Antibody variants against sulfur carrier protein ThiS

The target is the sulfur carrier protein ThiS from Chloroflexota.

Target sequence: MVIRVTINGRDLELPRSISLQAYLEEKGLSGRRLAVAHNADVVQRDDYSNVVIDDGDTLEIVRPVGGG

Starting antibody Fv, numbered sequentially along each chain: VH: QVQLQESGPGLVKPSETLSLTCTVSGGSISSSSSLWGWIRQPPGKGLEWIGSIKVSGRTNYNPSLKSRVTISVDTSKNQFSLKMNSMTAADTAVYYCARVQAYIDPRNGYLAGRFFDYWGQGTLVTVSS VL: QSALTQPPSVSGAPGQRVAISCTGSSAIIGAGNVVHWYQQLPRTAPKLLIYGSNKRPSGVPDRFSGSQSGTSASLVITGLQPEDEADYFCQSYVQSTRVTVFGTGTKVTVL

Here is the predicted structure of the unmutated complex.
Amino acid sequence: MVIRVTINGRDLELPRSISLQAYLEEKGLSGRRLAVAHNADVVQRDDYSNVVIDDGDTLEIVRPVGGG
Amino acid sequence: QVQLQESGPGLVKPSETLSLTCTVSGGSISSSSSLWGWIRQPPGKGLEWIGSIKVSGRTNYNPSLKSRVTISVDTSKNQFSLKMNSMTAADTAVYYCARVQAYIDPRNGYLAGRFFDYWGQGTLVTVSS
Amino acid sequence: QSALTQPPSVSGAPGQRVAISCTGSSAIIGAGNVVHWYQQLPRTAPKLLIYGSNKRPSGVPDRFSGSQSGTSASLVITGLQPEDEADYFCQSYVQSTRVTVFGTGTKVTVL
């Protein structure tokens, strides 16, 4: 079922509800240093597989300055 | 750890509105991946899902009850609530609140189910004149 | 509106095996709509027993097992104990409508 989400201020559609971890893998961002907020809650890396991106959700995905 | 407790009147007159509150302790209602649900059980009968709410705004209701049900959240009190209009004797039941969790298929990372991992103790609501 | 059908009752002697079926349409049980199970002891709230078709939460004995194939799911209790006498409900989440459906319930009686 198609879901509608806002990611980094942009509205877009995803084909289905998906874990944050799997989404980052599909986007080639797995393993990178990131700061992620899901519906205004900061998500720690160890929790990415437990967070579900679902219809109406907002994500902020940013790379920290200075590398890792 | 997470605990849920229902509160509200145990007796409601026919045609009036039921108002119940679920207080969540041992965790935040604003947890980003959880939904919060209401389920009822008439005496001696099965479980009927009433509806669920995501704190970020989305509600979903049992289609058979949708016209008279509203679920809301108050994050400042760590509570969510049920209002059900136009109560009749058929609405006499134990009412439960519960936390809703996602099941992610580990093979592909997609949502494959939702289930209720923590339940309140239940509160009996009797509809009688 | 949608139905998950369970037998009304099953029984067994202590130490025996009982199985509870849960069946529905492909819209309710199938790929992406896995079944969960709850135990309800007399005069208590339901408790999660099996999630994700076959996963046991911490504290649930391994004599409880779940499986799912096609439009059917099964809960099996081996080594039946007197304390297993309870009502058992299956449950599915229909992703296309975001509706939760409980099964009709099965009373397990220990003889």
């Amino acid at each position: 079922m198609v879901i509608r989400v806002t990611i980094n201020g942009r509205d877009l559609e995803l084909p289905r509800s998906i874990s944050l971890q799997a989404y980052l893998e599909e986007k080639g961002l797995s393993g990178r240093r990131l700061a992620v907020a899901h519906n205004a809650d900061v998500v720690q890396r160890d929790d990415y597989s437990n967070v579900v991106i679902d219809d109406g959700d907002t994500l902020e995905i940013v790379r920290p300055v200075g590398g890792g | 750890q997470v605990q849920l407790q229902e509160s509200g009147p145990g007796l409601v007159k026919p045609s009036e509105t039921l108002s119940l509150t679920c207080t969540v302790s041992g965790g935040s209602i604003s947890s980003s991946s959880s939904l919060w649900g209401w389920i009822r059980q008439p005496p001696g009968k099965g479980l009927e899902w009433i509806g669920s709410i995501k704190v970020s705004g989305r509600t979903n209701y049992n289609p058979s009850l949708k016209s008279r049900v509203t679920i809301s959240v108050d994050t400042s009190k760590n509570q969510f609530s049920l209002k059900m209009n136009s109560m009749t004797a058929a609405d006499t039941a134990v009412y439960y609140c519960a936390r809703v969790q996602a099941y992610i298929d580990p093979r592909n990372g997609y949502l494959a189910g939702r289930f209720f991992d923590y339940w309140g103790q239940g509160t009996l609501v009797t509809v009688s004149s | 509106q949608s139905a998950l059908t369970q037998p009304p009752s099953v029984s067994g002697a202590p130490g025996q095996r009982v199985a509870i079926s849960c069946t529905g349409s492909s819209a309710i049980i199938g790929a992406g709509n896995v079944v969960h199970w709850y135990q309800q002891l007399p005069r208590t709230a339901p408790k999660l027993l099996i999630y994700g078709s076959n996963k046991r939460p911490s504290g649930v004995p391994d004599r409880f097992s779940g499986s799912q194939s096609g439009t059917s799911a099964s809960l099996v209790i081996t080594g039946l104990q007197p304390e297993d006498e309870a009502d058992y409900f299956c449950q599915s989440y229909v992703q296309s409508t975001r509706v939760t459906v409980f099964g009709t319930g099965t009373k397990v009686t220990v003889l």

All structures and effects on binding described here are computed predictions, not measurements.

Variant 1. Heavy A112K, in CDR-H3, is predicted to be harmless, with no gain either. Neither alanine nor lysine keeps a contact with the target, so the added charge has no evident partner. Elsewhere, heavy Ser32 gains a hydrogen bond to target Asp41 and heavy Ile104 meets target Asn50, while heavy Ser33 and Tyr110 lose their hydrogen bonds to the target's Asn50 backbone and Glu26, respectively. The starting design remains the current lead.

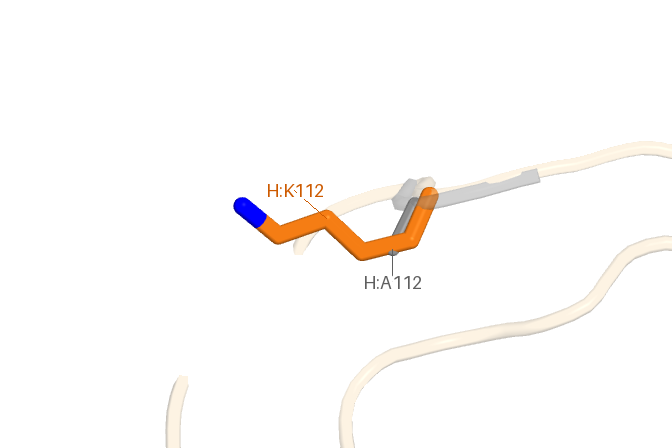
Heavy A112K, with no target residue near enough to draw; close-ups show the old side chain in gray, the new one in orange and target residues in blue. Only one of the repeated predictions is pictured each time, with dashes for its possible hydrogen bonds; the discussion ignores those that don't recur across predictions.

Variant 2. Heavy Y110V, also in CDR-H3, is disfavored by the calculation. Tyrosine lies against target Arg16 and Ile18 and hydrogen-bonds to Glu26. Valine still touches the first two but has no hydroxyl to offer Glu26. Since variant 1 loses that bond without a penalty, the missing aromatic ring may matter more, as valine offers much less surface to Ile18 and the arginine side chain. Tyrosine stays.

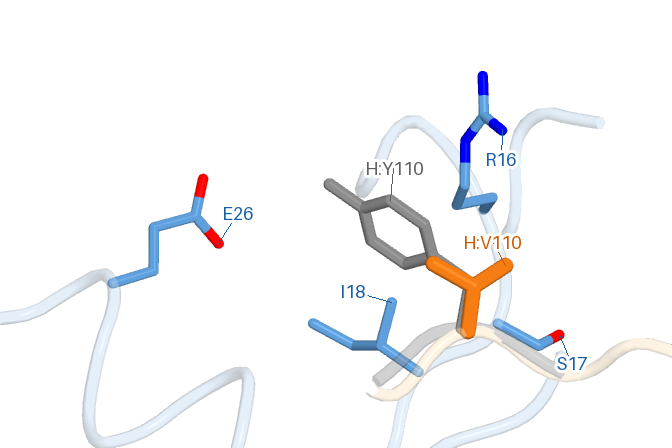
Heavy Y110V beside target Arg16, Ser17, Ile18 and Glu26.

Variant 3. Heavy Y110G is predicted to be harmful. With the side chain gone, the position only grazes target Arg16, Ser17 and Ile18, and the bond to Glu26 disappears. In CDR-H1, heavy Ser32 and Ser33 also lose their hydrogen bonds to the target's His38 and Asn50 backbone. Lost packing is a likely cause, and glycine may also loosen the loop. The substitution is dropped.

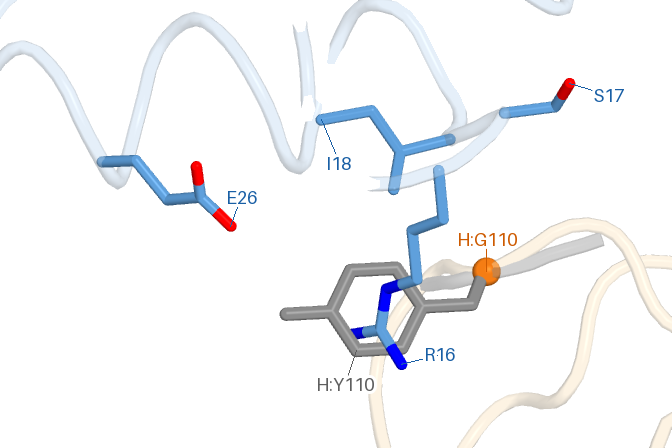
Heavy Y110G with target Arg16, Ser17, Ile18 and Glu26.

Variant 4. Heavy S30K and S31A, made together in CDR-H1, leave the predicted binding essentially unchanged. Lysine at 30, like serine, only brushes target Asp41 and forms no salt bridge, and position 31 has no lasting contact as either residue. Heavy Ser33 trades its bond to the target Asn50 backbone for contact with Val52. Both positions appear peripheral, and neither substitution is kept.

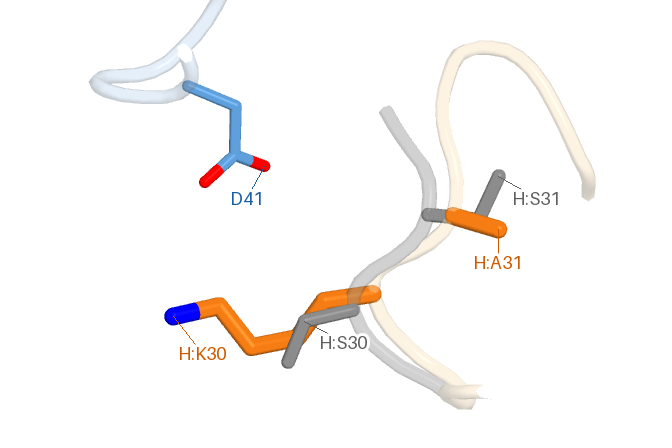
Heavy S30K and S31A near target Asp41.

Variant 5. Heavy R114S in CDR-H3, combined with light S96T in CDR-L3, is strongly disfavored by the calculation. Heavy Arg114 forms a salt bridge with target Asp54, whereas the short, neutral serine makes no stable contact. Light residue 96 skims target Met1 both before and after. The hydrogen bonds from heavy Ser32 and Ser33 to the target are lost too. Removing a positive charge from this acidic loop is the likeliest cause, although the paired substitutions cannot be separated. Both are discarded.

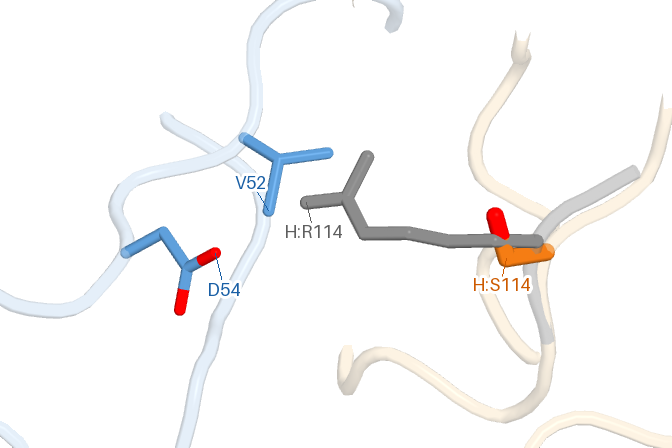
Heavy R114S with target Val52 and Asp54.

Variant 6. Heavy L111K, in CDR-H3, is predicted to be very harmful. Leucine rests against target Ser17, and the two residues share a backbone-to-backbone hydrogen bond. With lysine, the complex cannot be modelled reliably, so there are no new contacts to interpret. Lysine could in principle make the same backbone bond, which suggests that leucine's nonpolar side chain helps seat the loop. Leucine is retained.

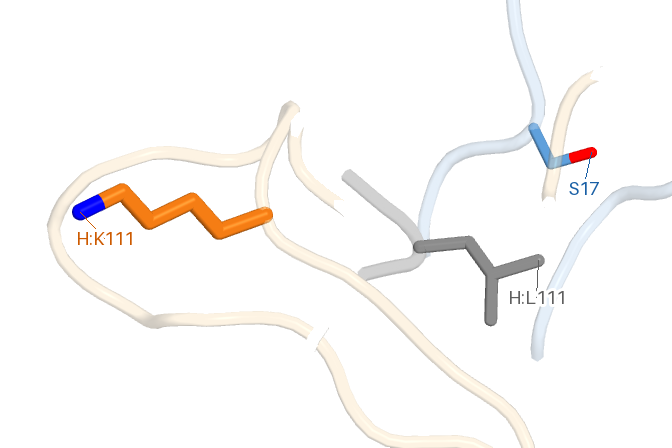
Heavy L111K, laid onto the earlier design's pose, beside target Ser17.

Variant 7. Heavy S32Q, in CDR-H1, is neither favored nor disfavored by the calculation. Serine hydrogen-bonds to target His38 and touches both His38 and Asp41; the longer glutamine keeps only its packing with His38. Meanwhile, heavy Arg58 in CDR-H2 gains a salt bridge to target Asp54. Either that offsets the loss or the serine bond contributes little here. The current lead stands.

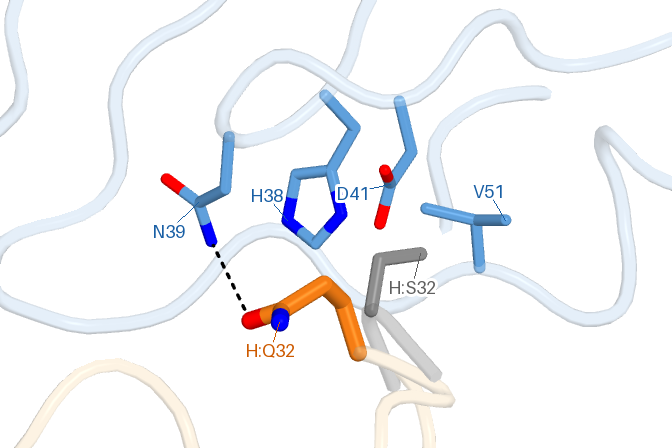
Heavy S32Q among target His38, Asn39, Asp41 and Val51.

Variant 8. Heavy S33R in CDR-H1 and heavy L111Y in CDR-H3 are together predicted to be severely harmful. In the current lead, Ser33 hydrogen-bonds to the backbone of target Asn50, and Leu111 holds against target Ser17. The variant yields no dependable binding arrangement. Both new side chains are larger and could crowd the interface, but neither can be singled out. They are not carried forward.

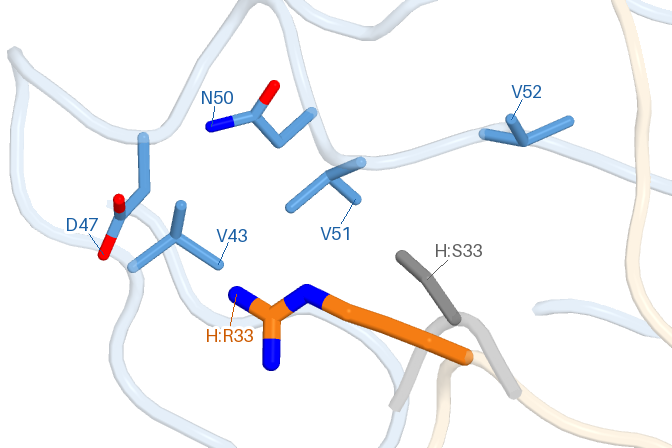
Heavy S33R with target Val43, Asp47, Asn50, Val51 and Val52.

Variant 9. Pairing heavy K54R in CDR-H2 with heavy Y110Q in CDR-H3 is heavily disfavored by the calculation. Arginine keeps lysine's salt bridge to target Asp57 and adds one to Asp54. Glutamine stays against target Arg16 and Ile18, replacing tyrosine's hydrogen bond to Glu26 with one to Arg16. These contacts look reasonable and do not explain so large a drop. Loss of the ring would fit variants 2 and 3, but this pair does not isolate it. The current lead is unchanged.

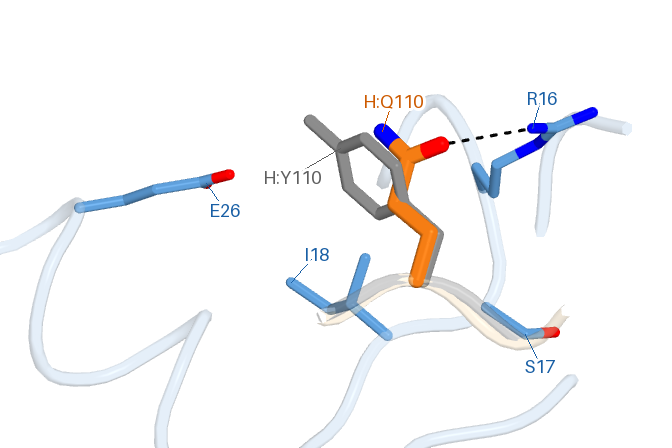
Heavy Y110Q next to target Arg16, Ser17, Ile18 and Glu26.

Variant 10. Heavy I104F, in CDR-H3, is favored by the calculation. Isoleucine contacts target Ser19 and Val52; phenylalanine keeps those contacts and extends to Asn50. The broader ring probably covers this uncharged patch more fully, with Val52 as a nonpolar partner. The predicted gain comes even though heavy Ser33 loses its bond to the target Asn50 backbone and light Arg98 no longer lies against target Asp55. This variant becomes the current lead.

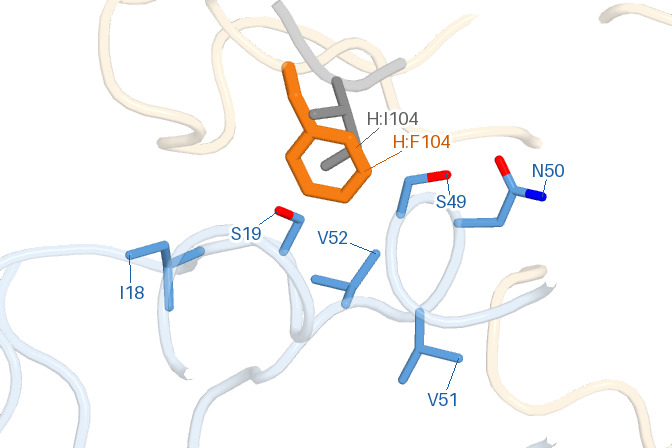
Heavy I104F with target Ile18, Ser19, Ser49, Asn50, Val51 and Val52.

Variant 11. Heavy Q101R in CDR-H3 and light G32D in CDR-L1 are jointly predicted to be helpful. Neither original residue has a persistent target contact. Light Asp32 now forms a salt bridge with target Arg16, which heavy Tyr110 also touches, while heavy Arg101 only just reaches target Asn50. Heavy Ser32 also gains side-chain and backbone hydrogen bonds to target Asp41 and contact with Val51. The new charge pair is the most direct explanation, but an indirect contribution from Arg101 is possible. Both substitutions join Phe104 in the current lead.

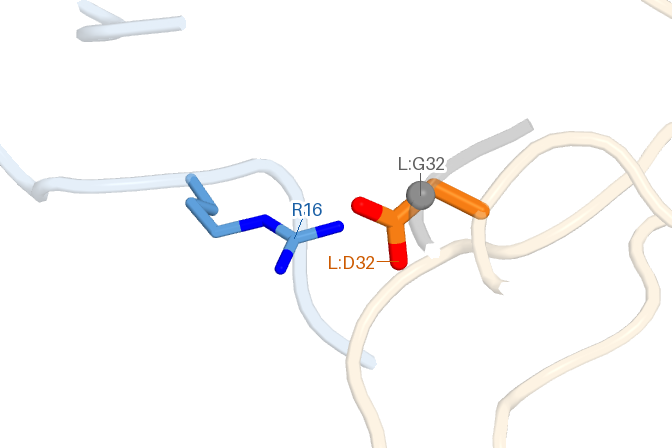
Light G32D beside target Arg16.

Variant 12. Heavy S32Y in CDR-H1, with heavy G109R in CDR-H3, is predicted to be markedly harmful. Tyrosine gives up serine's hydrogen bonds to target His38 and Asp41, instead lying across Asp41, Val42, Val43 and Val51 and bonding to the Val42 backbone. Arginine reaches target Ala22 and forms a salt bridge with Glu25, but glycine's backbone bond to target Ser19 is lost. Heavy Phe104 also leaves target Asn50, and the target Asp54 salt bridge held by light Arg98 gives way to one from heavy Lys54. The added bulk may displace a close-fitting interface, though either substitution could be responsible. Neither is adopted.

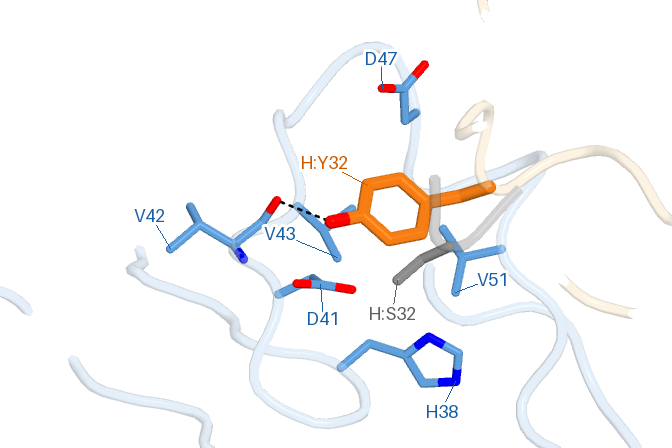
Heavy S32Y among target His38, Asp41, Val42, Val43, Asp47 and Val51.

Variant 13. Heavy K54R and V55Y, both in CDR-H2, are predicted to be harmless but no improvement. Arginine preserves the salt bridge to target Asp57. Valine at 55 has no regular contact, whereas tyrosine leans on target Asp41 and hydrogen-bonds to the Asn39 backbone. The contacts do not explain why these additions bring no benefit. The current lead keeps Lys54 and Val55.

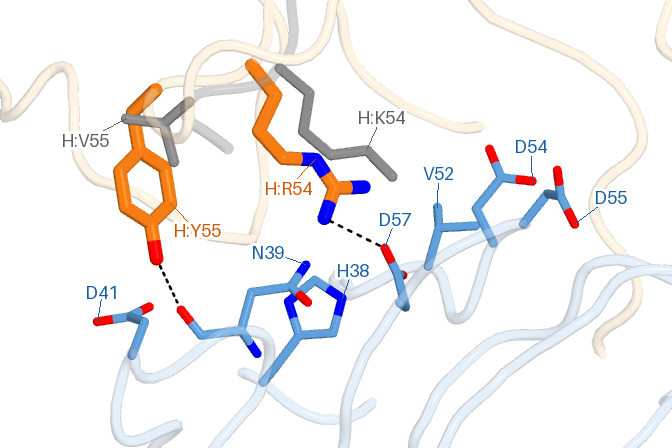
Heavy K54R and V55Y with target His38, Asn39, Asp41, Val52, Asp54, Asp55 and Asp57.

Variant 14. Heavy K54R alone makes no appreciable difference in the calculation. Arginine maintains the salt bridge to target Asp57 and adds a hydrogen bond to the Asp55 backbone, so either basic residue seems to serve. This points toward Y110Q as the problem in variant 9, although that variant was built on an earlier lead. Lysine stays.

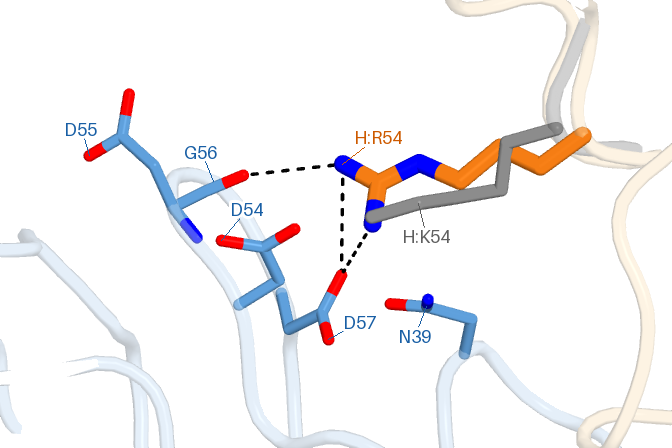
Heavy K54R with target Asn39, Asp54, Asp55, Gly56 and Asp57.

Variant 15. Heavy S31P, in CDR-H1, comes out neutral in the prediction. Serine and proline both make only glancing contact with target Asp41. Heavy Ser32 shifts its packing from target Val51 to Asp41, and heavy Lys54 gains a salt bridge to target Asp54. As with alanine in variant 4, this position at the rim appears tolerant, here even of a constrained backbone. Proline is not kept.

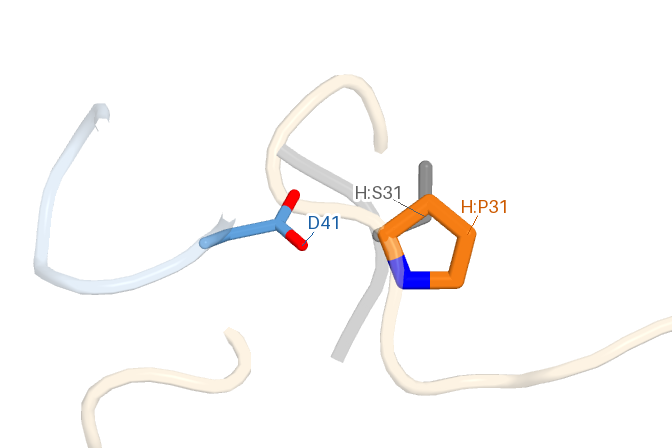
Heavy S31P near target Asp41.

Variant 16. For heavy R58Y, in CDR-H2, the calculation shows no preference. Arg58 forms a salt bridge with target Asp55 in the starting design but only grazes Asp55 and Gly56 in the current lead, so there is probably little to lose. Tyrosine hydrogen-bonds to target Asp55, while light Arg98 trades its salt bridge with target Asp54 for packing against Asp55. The current lead stays as it is.

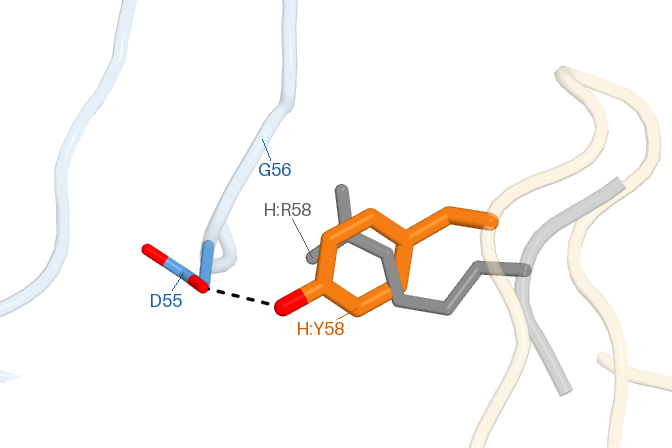
Heavy R58Y beside target Asp55 and Gly56.

The best design overall is variant 11, which carries heavy Q101R, heavy I104F and light G32D. It is favored over the starting design by the calculation, and its interface is modelled with confidence.

Final sequence: VH: QVQLQESGPGLVKPSETLSLTCTVSGGSISSSSSLWGWIRQPPGKGLEWIGSIKVSGRTNYNPSLKSRVTISVDTSKNQFSLKMNSMTAADTAVYYCARVRAYFDPRNGYLAGRFFDYWGQGTLVTVSS VL: QSALTQPPSVSGAPGQRVAISCTGSSAIIGADNVVHWYQQLPRTAPKLLIYGSNKRPSGVPDRFSGSQSGTSASLVITGLQPEDEADYFCQSYVQSTRVTVFGTGTKVTVL

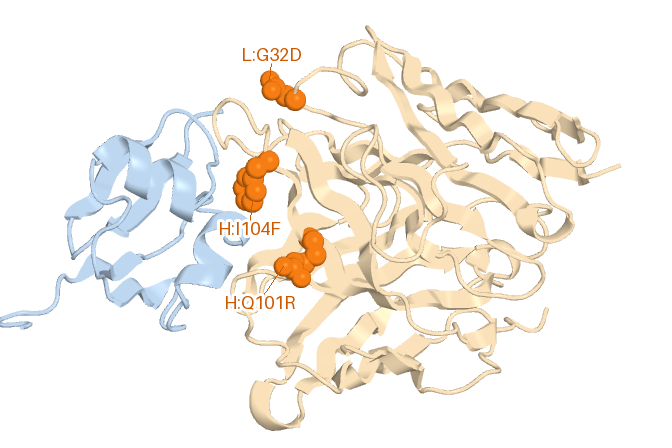
The final complex, with the target in pale blue, the antibody in pale orange and the side chains that differ from the start as orange spheres.

Against this target, the predictions favor a CDR-H3 that follows target residues 16 to 19 closely. Heavy Gly109 and Leu111 pair their backbones with target Ser19 and Ser17, and aromatic side chains are preferred at heavy 104 and 110: phenylalanine over target Ser19, Asn50 and Val52, and tyrosine over Arg16 and Ile18. The tyrosine's bond to Glu26 is absent from the final model, so its packing seems the feature to preserve.

The predictions also favor matched charges. The target's acidic loop is met by heavy Arg114 and light Arg98 at Asp54, and by lysine or arginine at heavy 54 opposite Asp57. Target Arg16 is met by light Asp32, whose predicted benefit is seen only together with heavy Arg101. At heavy 32, a small polar serine suits target His38 and Asp41, with glutamine tolerated in the starting design. The substitutions tried at heavy 30, 31, 55, 58 and 112 offer no predicted gain.

The changes to avoid, by these predictions, are shrinking heavy Tyr110 and putting lysine at heavy 111. Removing heavy Arg114, placing tyrosine at heavy 32 or 111, and placing arginine at heavy 33 or 109 are also suspect, though each is seen only alongside another substitution. New salt bridges and hydrogen bonds are not enough to raise predicted binding when they come at the expense of the close CDR-H3 fit.